# Designing an antibody against ribosomal-protein-alanine N-acetyltransferase

The target was ribosomal-protein-alanine N-acetyltransferase from Eubacteriales, possibly a single domain of it.

Target sequence, whose residues carry no prefix: MRRYTMKERRETETIFCNGCGKEIKIKDGVIREGLISVEKRWGYFSNKDNEVHRFDLCEECYDRMVSQFVIPVEKENEV

Starting antibody Fv, with heavy (H:) and light (L:) chains each numbered sequentially: VH: QVQLVQSGAEVKKPGASVKVSCKASGYTLTKYVIHWVRQAPGQGLEWMGEIFPLNGKTNYNEKFKSRVTMTRDTSTSTVYMELSSLRSEDTAVYYCAREEFFISMILWGQGTTVTVSS VL: DIQMTQSPSSLSASVGDRVTITCRASQGIFKLLAWYQQKPGKAPKLLIYSADKLQTGVPSRFSGSGSGTDFTFTISSLQPEDIATYYCQQHKYFRVTFGQGTKLEIK

Predicted starting complex, target first:
Amino acid sequence: MRRYTMKERRETETIFCNGCGKEIKIKDGVIREGLISVEKRWGYFSNKDNEVHRFDLCEECYDRMVSQFVIPVEKENEV
Amino acid sequence: QVQLVQSGAEVKKPGASVKVSCKASGYTLTKYVIHWVRQAPGQGLEWMGEIFPLNGKTNYNEKFKSRVTMTRDTSTSTVYMELSSLRSEDTAVYYCAREEFFISMILWGQGTTVTVSS
Amino acid sequence: DIQMTQSPSSLSASVGDRVTITCRASQGIFKLLAWYQQKPGKAPKLLIYSADKLQTGVPSRFSGSGSGTDFTFTISSLQPEDIATYYCQQHKYFRVTFGQGTKLEIK
């Protein structure tokens, strides 16, 4: 969940995890901790056609969500 | 059946430690966070902390942080709560409970009575 | 820490009455609140989650409402089996706290 201020344009001021409600650390407009952000535009073949859904999860909530998947997330080390 | 089964009642002297076990059966232990909640006689519910058995990460209530340790053994599908430097006010029923992804605690163990007396 | 203040501490009502219990958070918790029923010698039972969602298998006479800091739990028509202690519980930022409980008795 996000809250905004209106200056010359809309700016993200605060981000809350949709899972646990924790405030996400932002410093100088830069997110300072792990976060997954989702934006899904639902289309013609969905029961949610013309809807746009948005949410943010902190790393802890992400881990708790994916641990319950029947098929585990794929992991790959970049280094 | 899906259940959490806790170890039996304990009687301890002040200054000792207690380690309560909570065995998961009927589901995969590592999929869900486990909470520990205690209740002193005639008193309300008090959250002690949580453990994520997948990685062993814990979040403790600050009241207990210096005296509580939560651990897991994935090979036996068991989590543990150890409380050290026991006092008479630690006399309580201790519950483990499974968190359902942000819903809250649906599945509870039967409780373990810990009595701390001289 | 987020304090949860539950009111009243005890309540006596007749079968068929509407019963209302309130819970106030010391800071905003969105809808990160649950209600539990506990009968003597038993573990707590989850009734309401996300402030207003009824848990599976819970009778429809139970309901919850609220958001932010002020929350209400209602039993629309009190039944004899509803004698218990009721707790609210918040879980914002994985820091769980319970209200002190409301002991409900039948007159």
């Amino acid at each position: 969940m996000r809250r905004y201020t209106m200056k010359e344009r809309r700016e993200t001021e605060t981000i809350f995890c949709n899972g646990c409600g924790k405030e996400i650390k932002i410093k100088d407009g830069v997110i300072r901790e792990g976060l997954i952000s989702v934006e899904k535009r639902w289309g013609y073949f969905s029961n949610k056609d013309n809807e746009v859904h948005r949410f943010d999860l902190c790393e802890e909530c992400y881990d708790r969500m994916v641990s319950q998947f029947v098929i585990p997330v794929e992991k790959e080390n970049e280094v | 059946q899906v259940q959490l089964v806790q170890s039996g009642a304990e009687v301890k002297k002040p200054g000792a430690s207690v380690k309560v076990s909570c065995k998961a059966s009927g589901y995969t232990l590592t999929k869900y966070v486990i909470h520990w909640v205690r209740q002193a006689p005639g008193q309300g519910l008090e959250w002690m902390g949580e453990i994520f058995p997948l990685n062993g990460k814990t979040n403790y209530n600050e009241k207990f942080k210096s005296r509580v340790t939560m651990t897991r053994d994935t090979s036996t599908s068991t989590v543990y709560m150890e409380l050290s430097s026991l006092r008479s006010e630690d006399t309580a029923v201790y519950y483990c409970a499974r968190e359902e992804f942000f819903i809250s605690m649906i599945l509870w163990g039967q409780g373990t009575t810990v009595t701390v007396s001289s | 820490d987020i304090q949860m203040t539950q009111s009243p501490s005890s309540l006596s009502a007749s079968v068929g009455d509407r019963v209302t219990i309130t819970c106030r958070a010391s800071q905003g918790i969105f809808k990160l609140l649950a209600w539990y029923q506990q009968k003597p010698g038993k573990a707590p039972k989850l009734l309401i989650y996300s402030a207003d969602k009824l848990q599976t298998g819970v009778p429809s006479r139970f309901s919850g409402s609220g958001s932010g800091t002020d929350f209400t739990f209602t039993i629309s028509s009190l039944q004899p089996e509803d004698i218990a202690t009721y707790y609210c519980q918040q879980h914002k930022y994985f820091r769980v706290t319970f209200g002190q409980g409301t002991k409900l008795e039948i007159k």

All structures and binding effects here were predicted by a model, so experiments might tell a different story.

Step 1. H:E99Q left predicted binding about the same. The glutamate, in CDR-H3, had formed a salt bridge with the target's R64, while the neutral glutamine found no lasting partner. That bridge was apparently dispensable, perhaps because H:E50 also paired with R64. The starting design remained the parent, the best so far and the base for the next change.

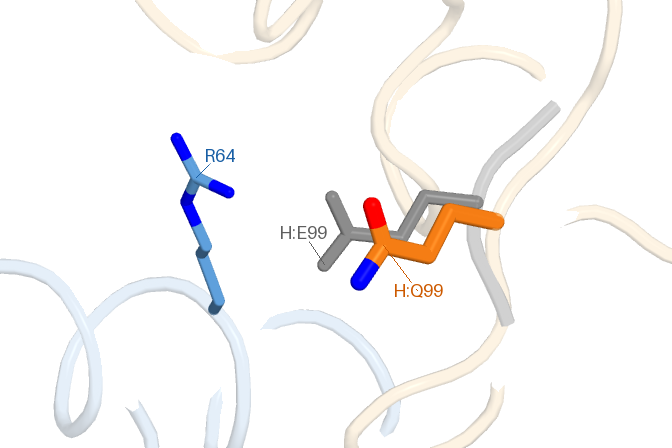
H:E99Q beside R64, with the old side chain gray, the new one orange and target residues blue. Here and below, any dashes link polar atoms that lie close in one sampled model; some don't hold up in repeat predictions, and the text doesn't count them.

Step 2. H:F101D brought a large predicted loss and was dropped. The phenylalanine had rested against R64 and M65 on a target helix, and with aspartate the antibody could no longer be placed reliably. An acid near arginine may look attractive, but this spot probably needed a nonpolar group against the methionine and the arginine's carbon stem.

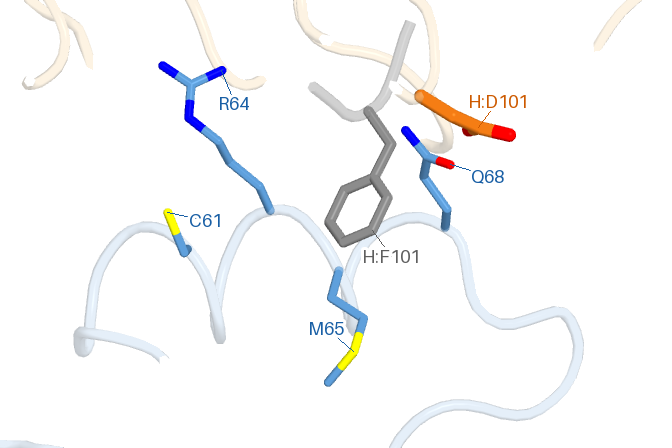
H:F101D with target residues C61, R64, M65 and Q68.

Step 3. H:K31E/H:F101L/L:F30G was expected to be a far weaker binder, and the parent stayed. H:K31 had contacted S67 and Q68, H:F101 had met R64 and M65, and L:F30 had covered M1, F16 and G21. The variant had no dependable binding position. Stripping the ring from L:F30 was a plausible cause, but the three effects could not be separated.

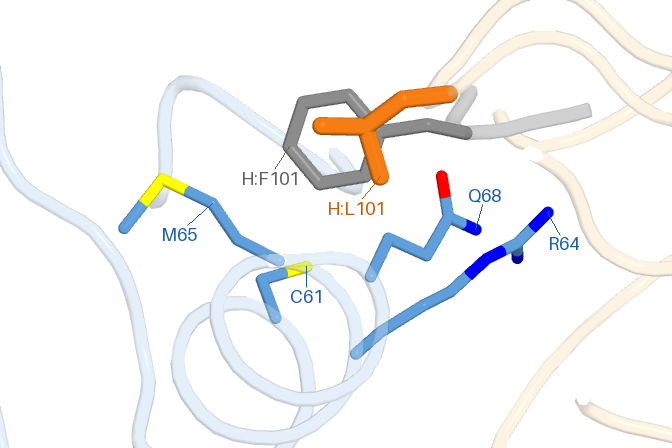
H:F101L with target residues C61, R64, M65 and Q68.

Step 4. With H:F101I, the antibody was predicted to bind more tightly and became the new parent. Isoleucine kept the contact with R64 and touched Q68 in place of M65. Unlike aspartate, it preserved the position's nonpolar character, and its branched shape may have fitted the helix better than a flat ring.

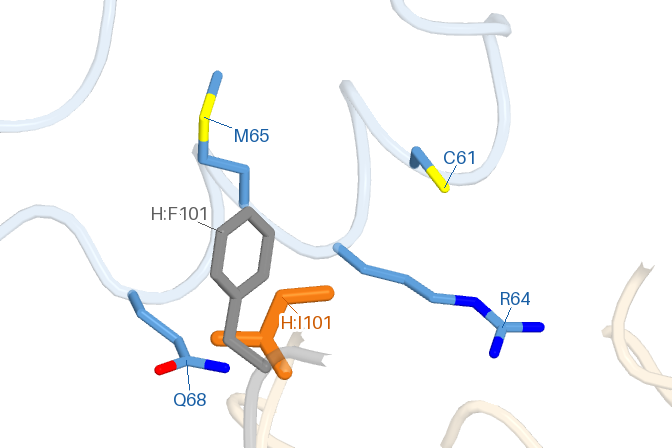
H:F101I among the target's C61, R64, M65 and Q68.

Step 5. H:Y32R was expected to hurt and was set aside. The CDR-H1 tyrosine had leaned on Q68, and arginine kept that contact while adding a hydrogen bond. The contacts alone did not explain the loss, though holding a flexible, charged side chain in place may have cost more than the bond returned.

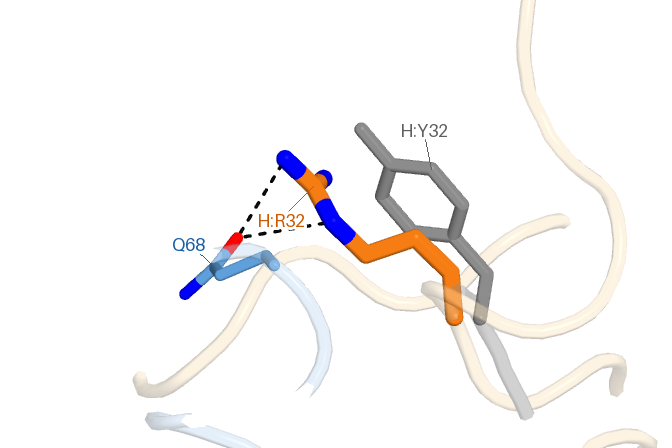
H:Y32R next to the target's Q68.

Step 6. H:I101F/L:Y93D/L:R95K made little predicted difference, so the parent stood. The restored phenylalanine touched C61, R64 and M65. L:D93 kept the tyrosine's backbone hydrogen bond with C20 and its contact with K22, while neither L:R95 nor L:K95 steadily engaged the target. Elsewhere, H:K31 lost its contact with Q68, as did H:F102 with L57. Opposing effects could have been hidden in the total.

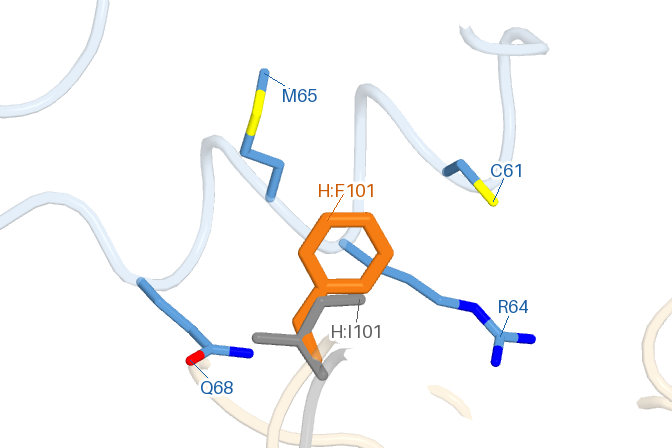
H:I101F with target residues C61, R64, M65 and Q68.

Step 7. H:F52Y was predicted to bind about as tightly as the parent and was not kept. The CDR-H2 ring still lay against D63 and R64, and tyrosine added hydrogen bonds to S67 and the backbone of D63. These may only have repaid the cost of taking its hydroxyl out of water.

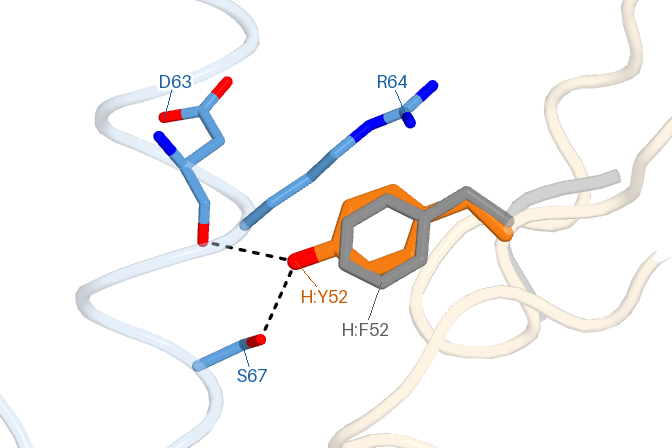
H:F52Y beside the target's D63, R64 and S67.

Step 8. L:K92F was expected to neither help nor hurt, leaving the parent in place. Lysine and phenylalanine both touched G21 in a target loop. Glycine has no side chain, so the ring probably found little extra surface to bury.

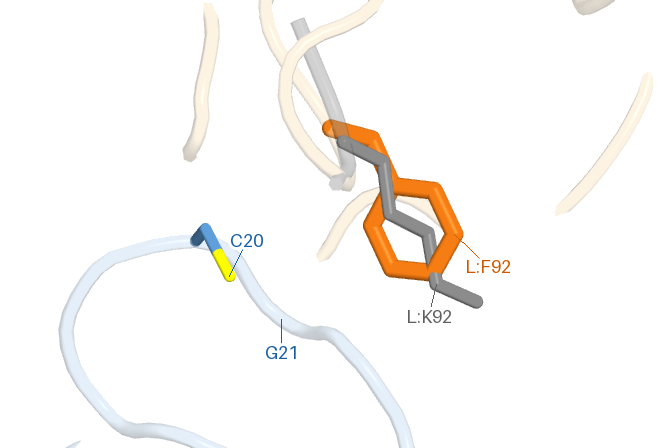
L:K92F near the target's C20 and G21.

Step 9. A large predicted loss followed H:K31Q/L:F30Y/L:Y93E, which was discarded. In the parent, H:K31 had met S67 and Q68, L:F30 had lain against F16 and G21, and L:Y93 had engaged C20 and K22. The variant's placement was too uncertain to read new contacts from it. Both light-chain changes added polarity near the target loop, but no single change could be blamed.

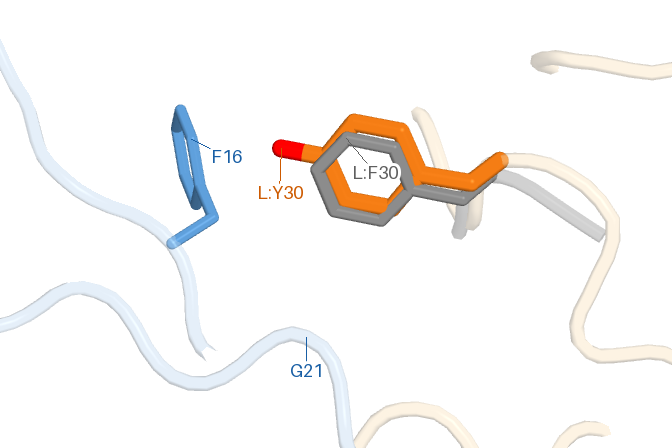
L:F30Y, with the variant laid onto the parent's pose, beside the target's F16 and G21.

Step 10. L:Y93S alone was predicted to bind far more weakly and was rejected. Tyrosine had touched K22 and shared a backbone hydrogen bond with C20, whereas serine gave no trustworthy arrangement of the complex. Serine could in principle make the same backbone bond, and the small aspartate had kept both contacts in step 6, so the contacts left this loss unexplained.

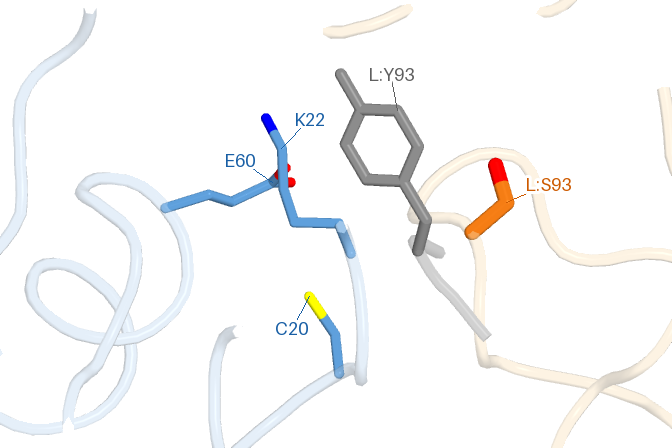
L:Y93S with target residues C20, K22 and E60.

Step 11. H:L54H was expected to be a weaker binder, so leucine stayed. It had only grazed S67, and histidine made no persistent contact. Such a faint interaction hardly accounted for the loss, though this edge of CDR-H2 may have preferred a nonpolar side chain.

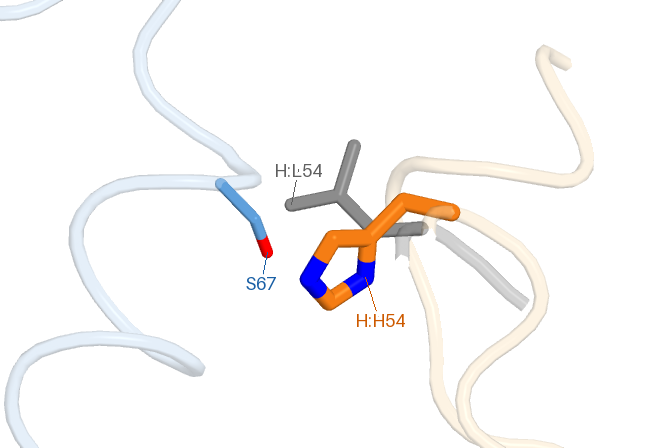
H:L54H near the target's S67.

Step 12. L:F94H gave a predicted gain and joined H:F101I in the parent. The CDR-L3 phenylalanine had sat between the target's loop and helix, touching C20, E60, C61 and R64. Histidine let go of C61, kept the others and added a hydrogen bond to R64. A smaller ring able to accept a hydrogen bond probably suited this partly charged site.

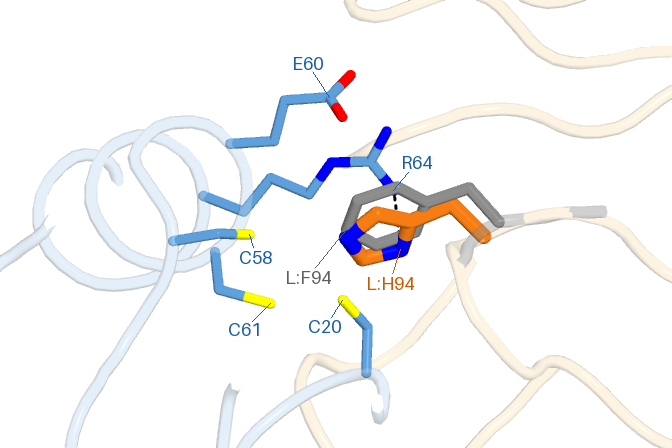
L:F94H among the target's C20, C58, E60, C61 and R64.

Step 13. H:F102L/L:F30N/L:L32I was expected to hurt badly and went no further. H:F102 had covered G19, L57 and M65, L:F30 had covered M1, F16 and G21, and L:L32 had touched C20. No convincing bound structure emerged for the variant. Removing two rings and reshaping a leucine probably disrupted this largely nonpolar patch, though each change's share was unknown.

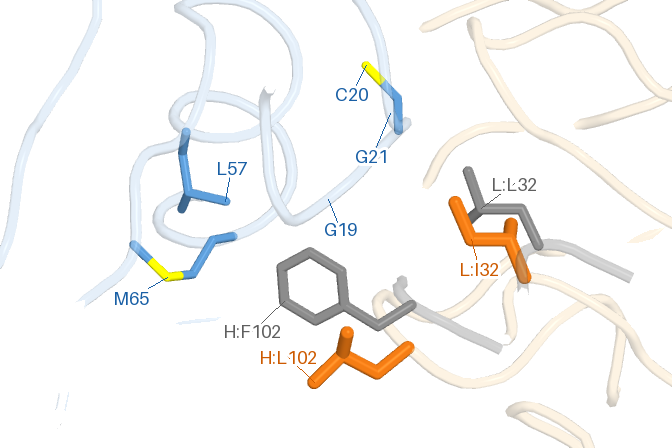
H:F102L/L:L32I with target residues G19, C20, G21, L57 and M65.

Step 14. Predicted binding held steady with H:E50Q, and the parent was retained. The glutamate's salt bridge with R64 became a hydrogen bond from glutamine. Together with step 1, this suggested that either acid facing R64 could be neutralized on its own at little cost.

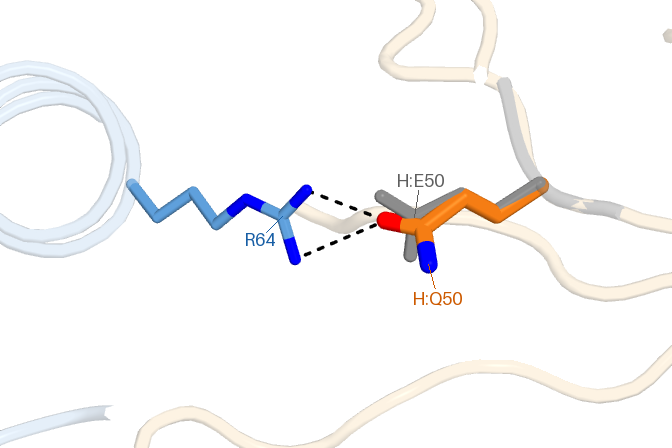
H:E50Q beside the target's R64.

Step 15. H:F52H came out as a predicted loss and was not adopted. Phenylalanine had spanned D63, R64 and S67, while histidine touched R64 and hydrogen-bonded to S67 but left D63. Elsewhere, L:H94 gained contact with C61, and H:K57 lost its salt bridge with E60. Since tyrosine had been tolerated, the position seemed to need a larger ring than histidine's.

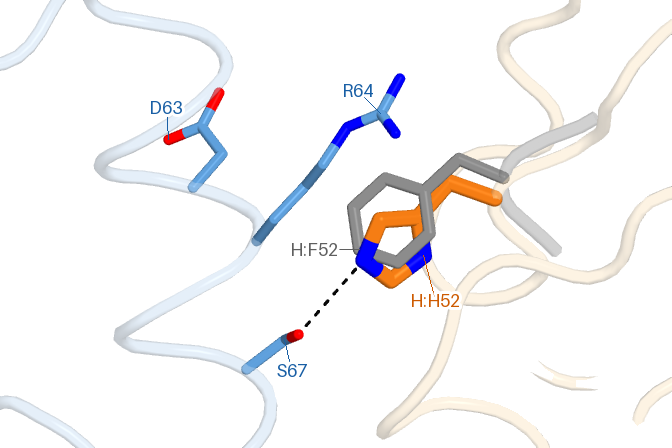
H:F52H with target residues D63, R64 and S67.

Step 16. H:E50Y/H:L54F/L:Y93V was expected to be a stronger binder and became the parent. H:Y50 traded the salt bridge with R64 for a hydrogen bond to E60, also removing a negative charge near that acid. H:F54 settled against D63 and S67, where leucine had only brushed S67, and L:V93 kept the contacts with C20 and K22. Elsewhere, H:K31 gained a backbone hydrogen bond to Q68, H:K57 pressed against E60 and H:I101 reached M65, while H:F102 left L57 and M65 and L:H94 left E60. A better match to the helix was a plausible reason, but the credit belonged to the trio.

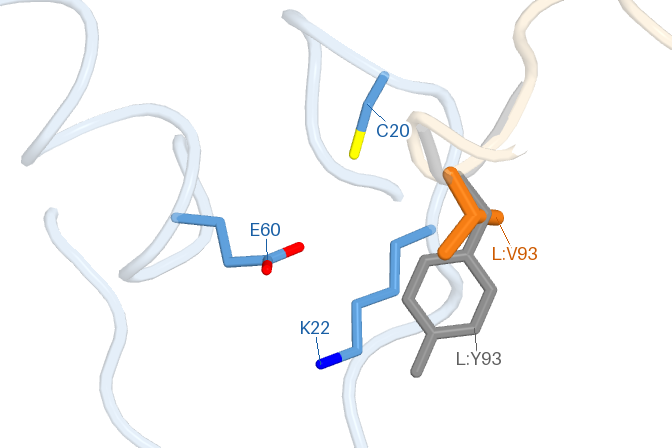
L:Y93V beside the target's C20, K22 and E60.

Step 17. L:V93W produced no clear predicted shift, so valine stayed. Despite its bulk, tryptophan made the same backbone hydrogen bond with C20 and the same contact with K22. Its extra surface apparently found nothing useful to cover.

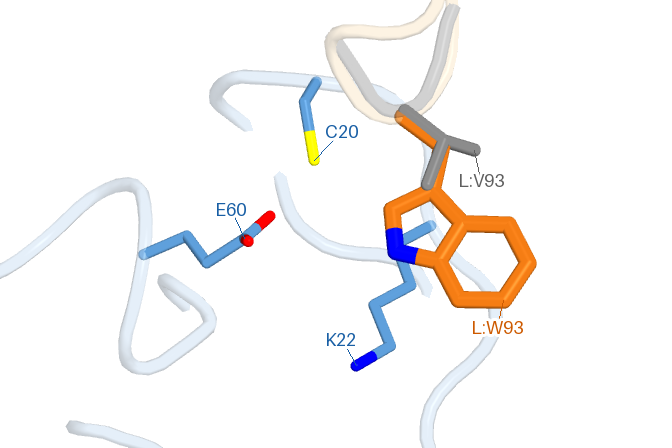
L:V93W with target residues C20, K22 and E60.

The best design overall came from step 16 and carried H:E50Y/H:L54F/H:F101I/L:Y93V/L:F94H. It was predicted to bind far more tightly than the start, with moderate confidence in the modelled interface.

Final sequence: VH: QVQLVQSGAEVKKPGASVKVSCKASGYTLTKYVIHWVRQAPGQGLEWMGYIFPFNGKTNYNEKFKSRVTMTRDTSTSTVYMELSSLRSEDTAVYYCAREEIFISMILWGQGTTVTVSS VL: DIQMTQSPSSLSASVGDRVTITCRASQGIFKLLAWYQQKPGKAPKLLIYSADKLQTGVPSRFSGSGSGTDFTFTISSLQPEDIATYYCQQHKVHRVTFGQGTKLEIK

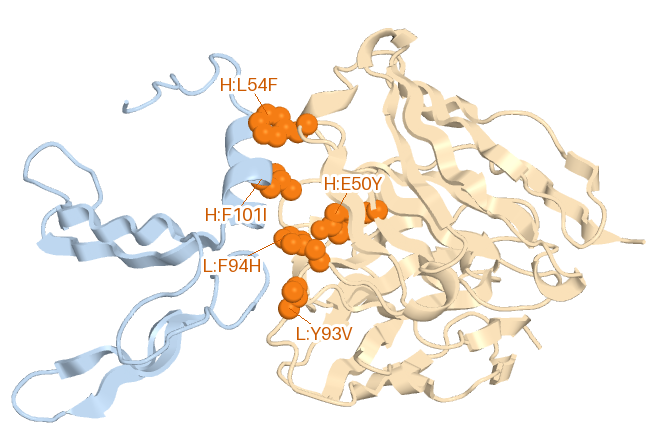
The final complex, with the target pale blue, the antibody pale orange and side chains that differ from the start as orange spheres.

On the target helix from E60 to Q68, the predictions favored nonpolar cover with a few well-placed polar groups. The clearest cases were the branched, nonpolar H:I101 and the hydrogen-bonding ring of L:H94, both against R64. Phenylalanine or tyrosine suited H:52, while H:Y50 and H:F54 were favored as part of a set with L:V93. H:Y32 held Q68, and H:K57 paired with E60.

Around the target loop from G19 to K22, the predictions favored keeping the nonpolar H:F102, L:F30 and L:L32, although these were only changed in groups. L:93 bonded to C20 through its backbone and accepted tyrosine, valine or tryptophan, while L:92 took lysine or phenylalanine equally well.

The predictions argued against aspartate at H:101, arginine at H:32, histidine at H:52 or H:54, and serine at L:93. Every combination that replaced L:F30 also brought a large predicted loss. An added hydrogen bond was a poor guide by itself, since it accompanied a predicted gain at L:94, no gain at H:52 and a loss at H:32.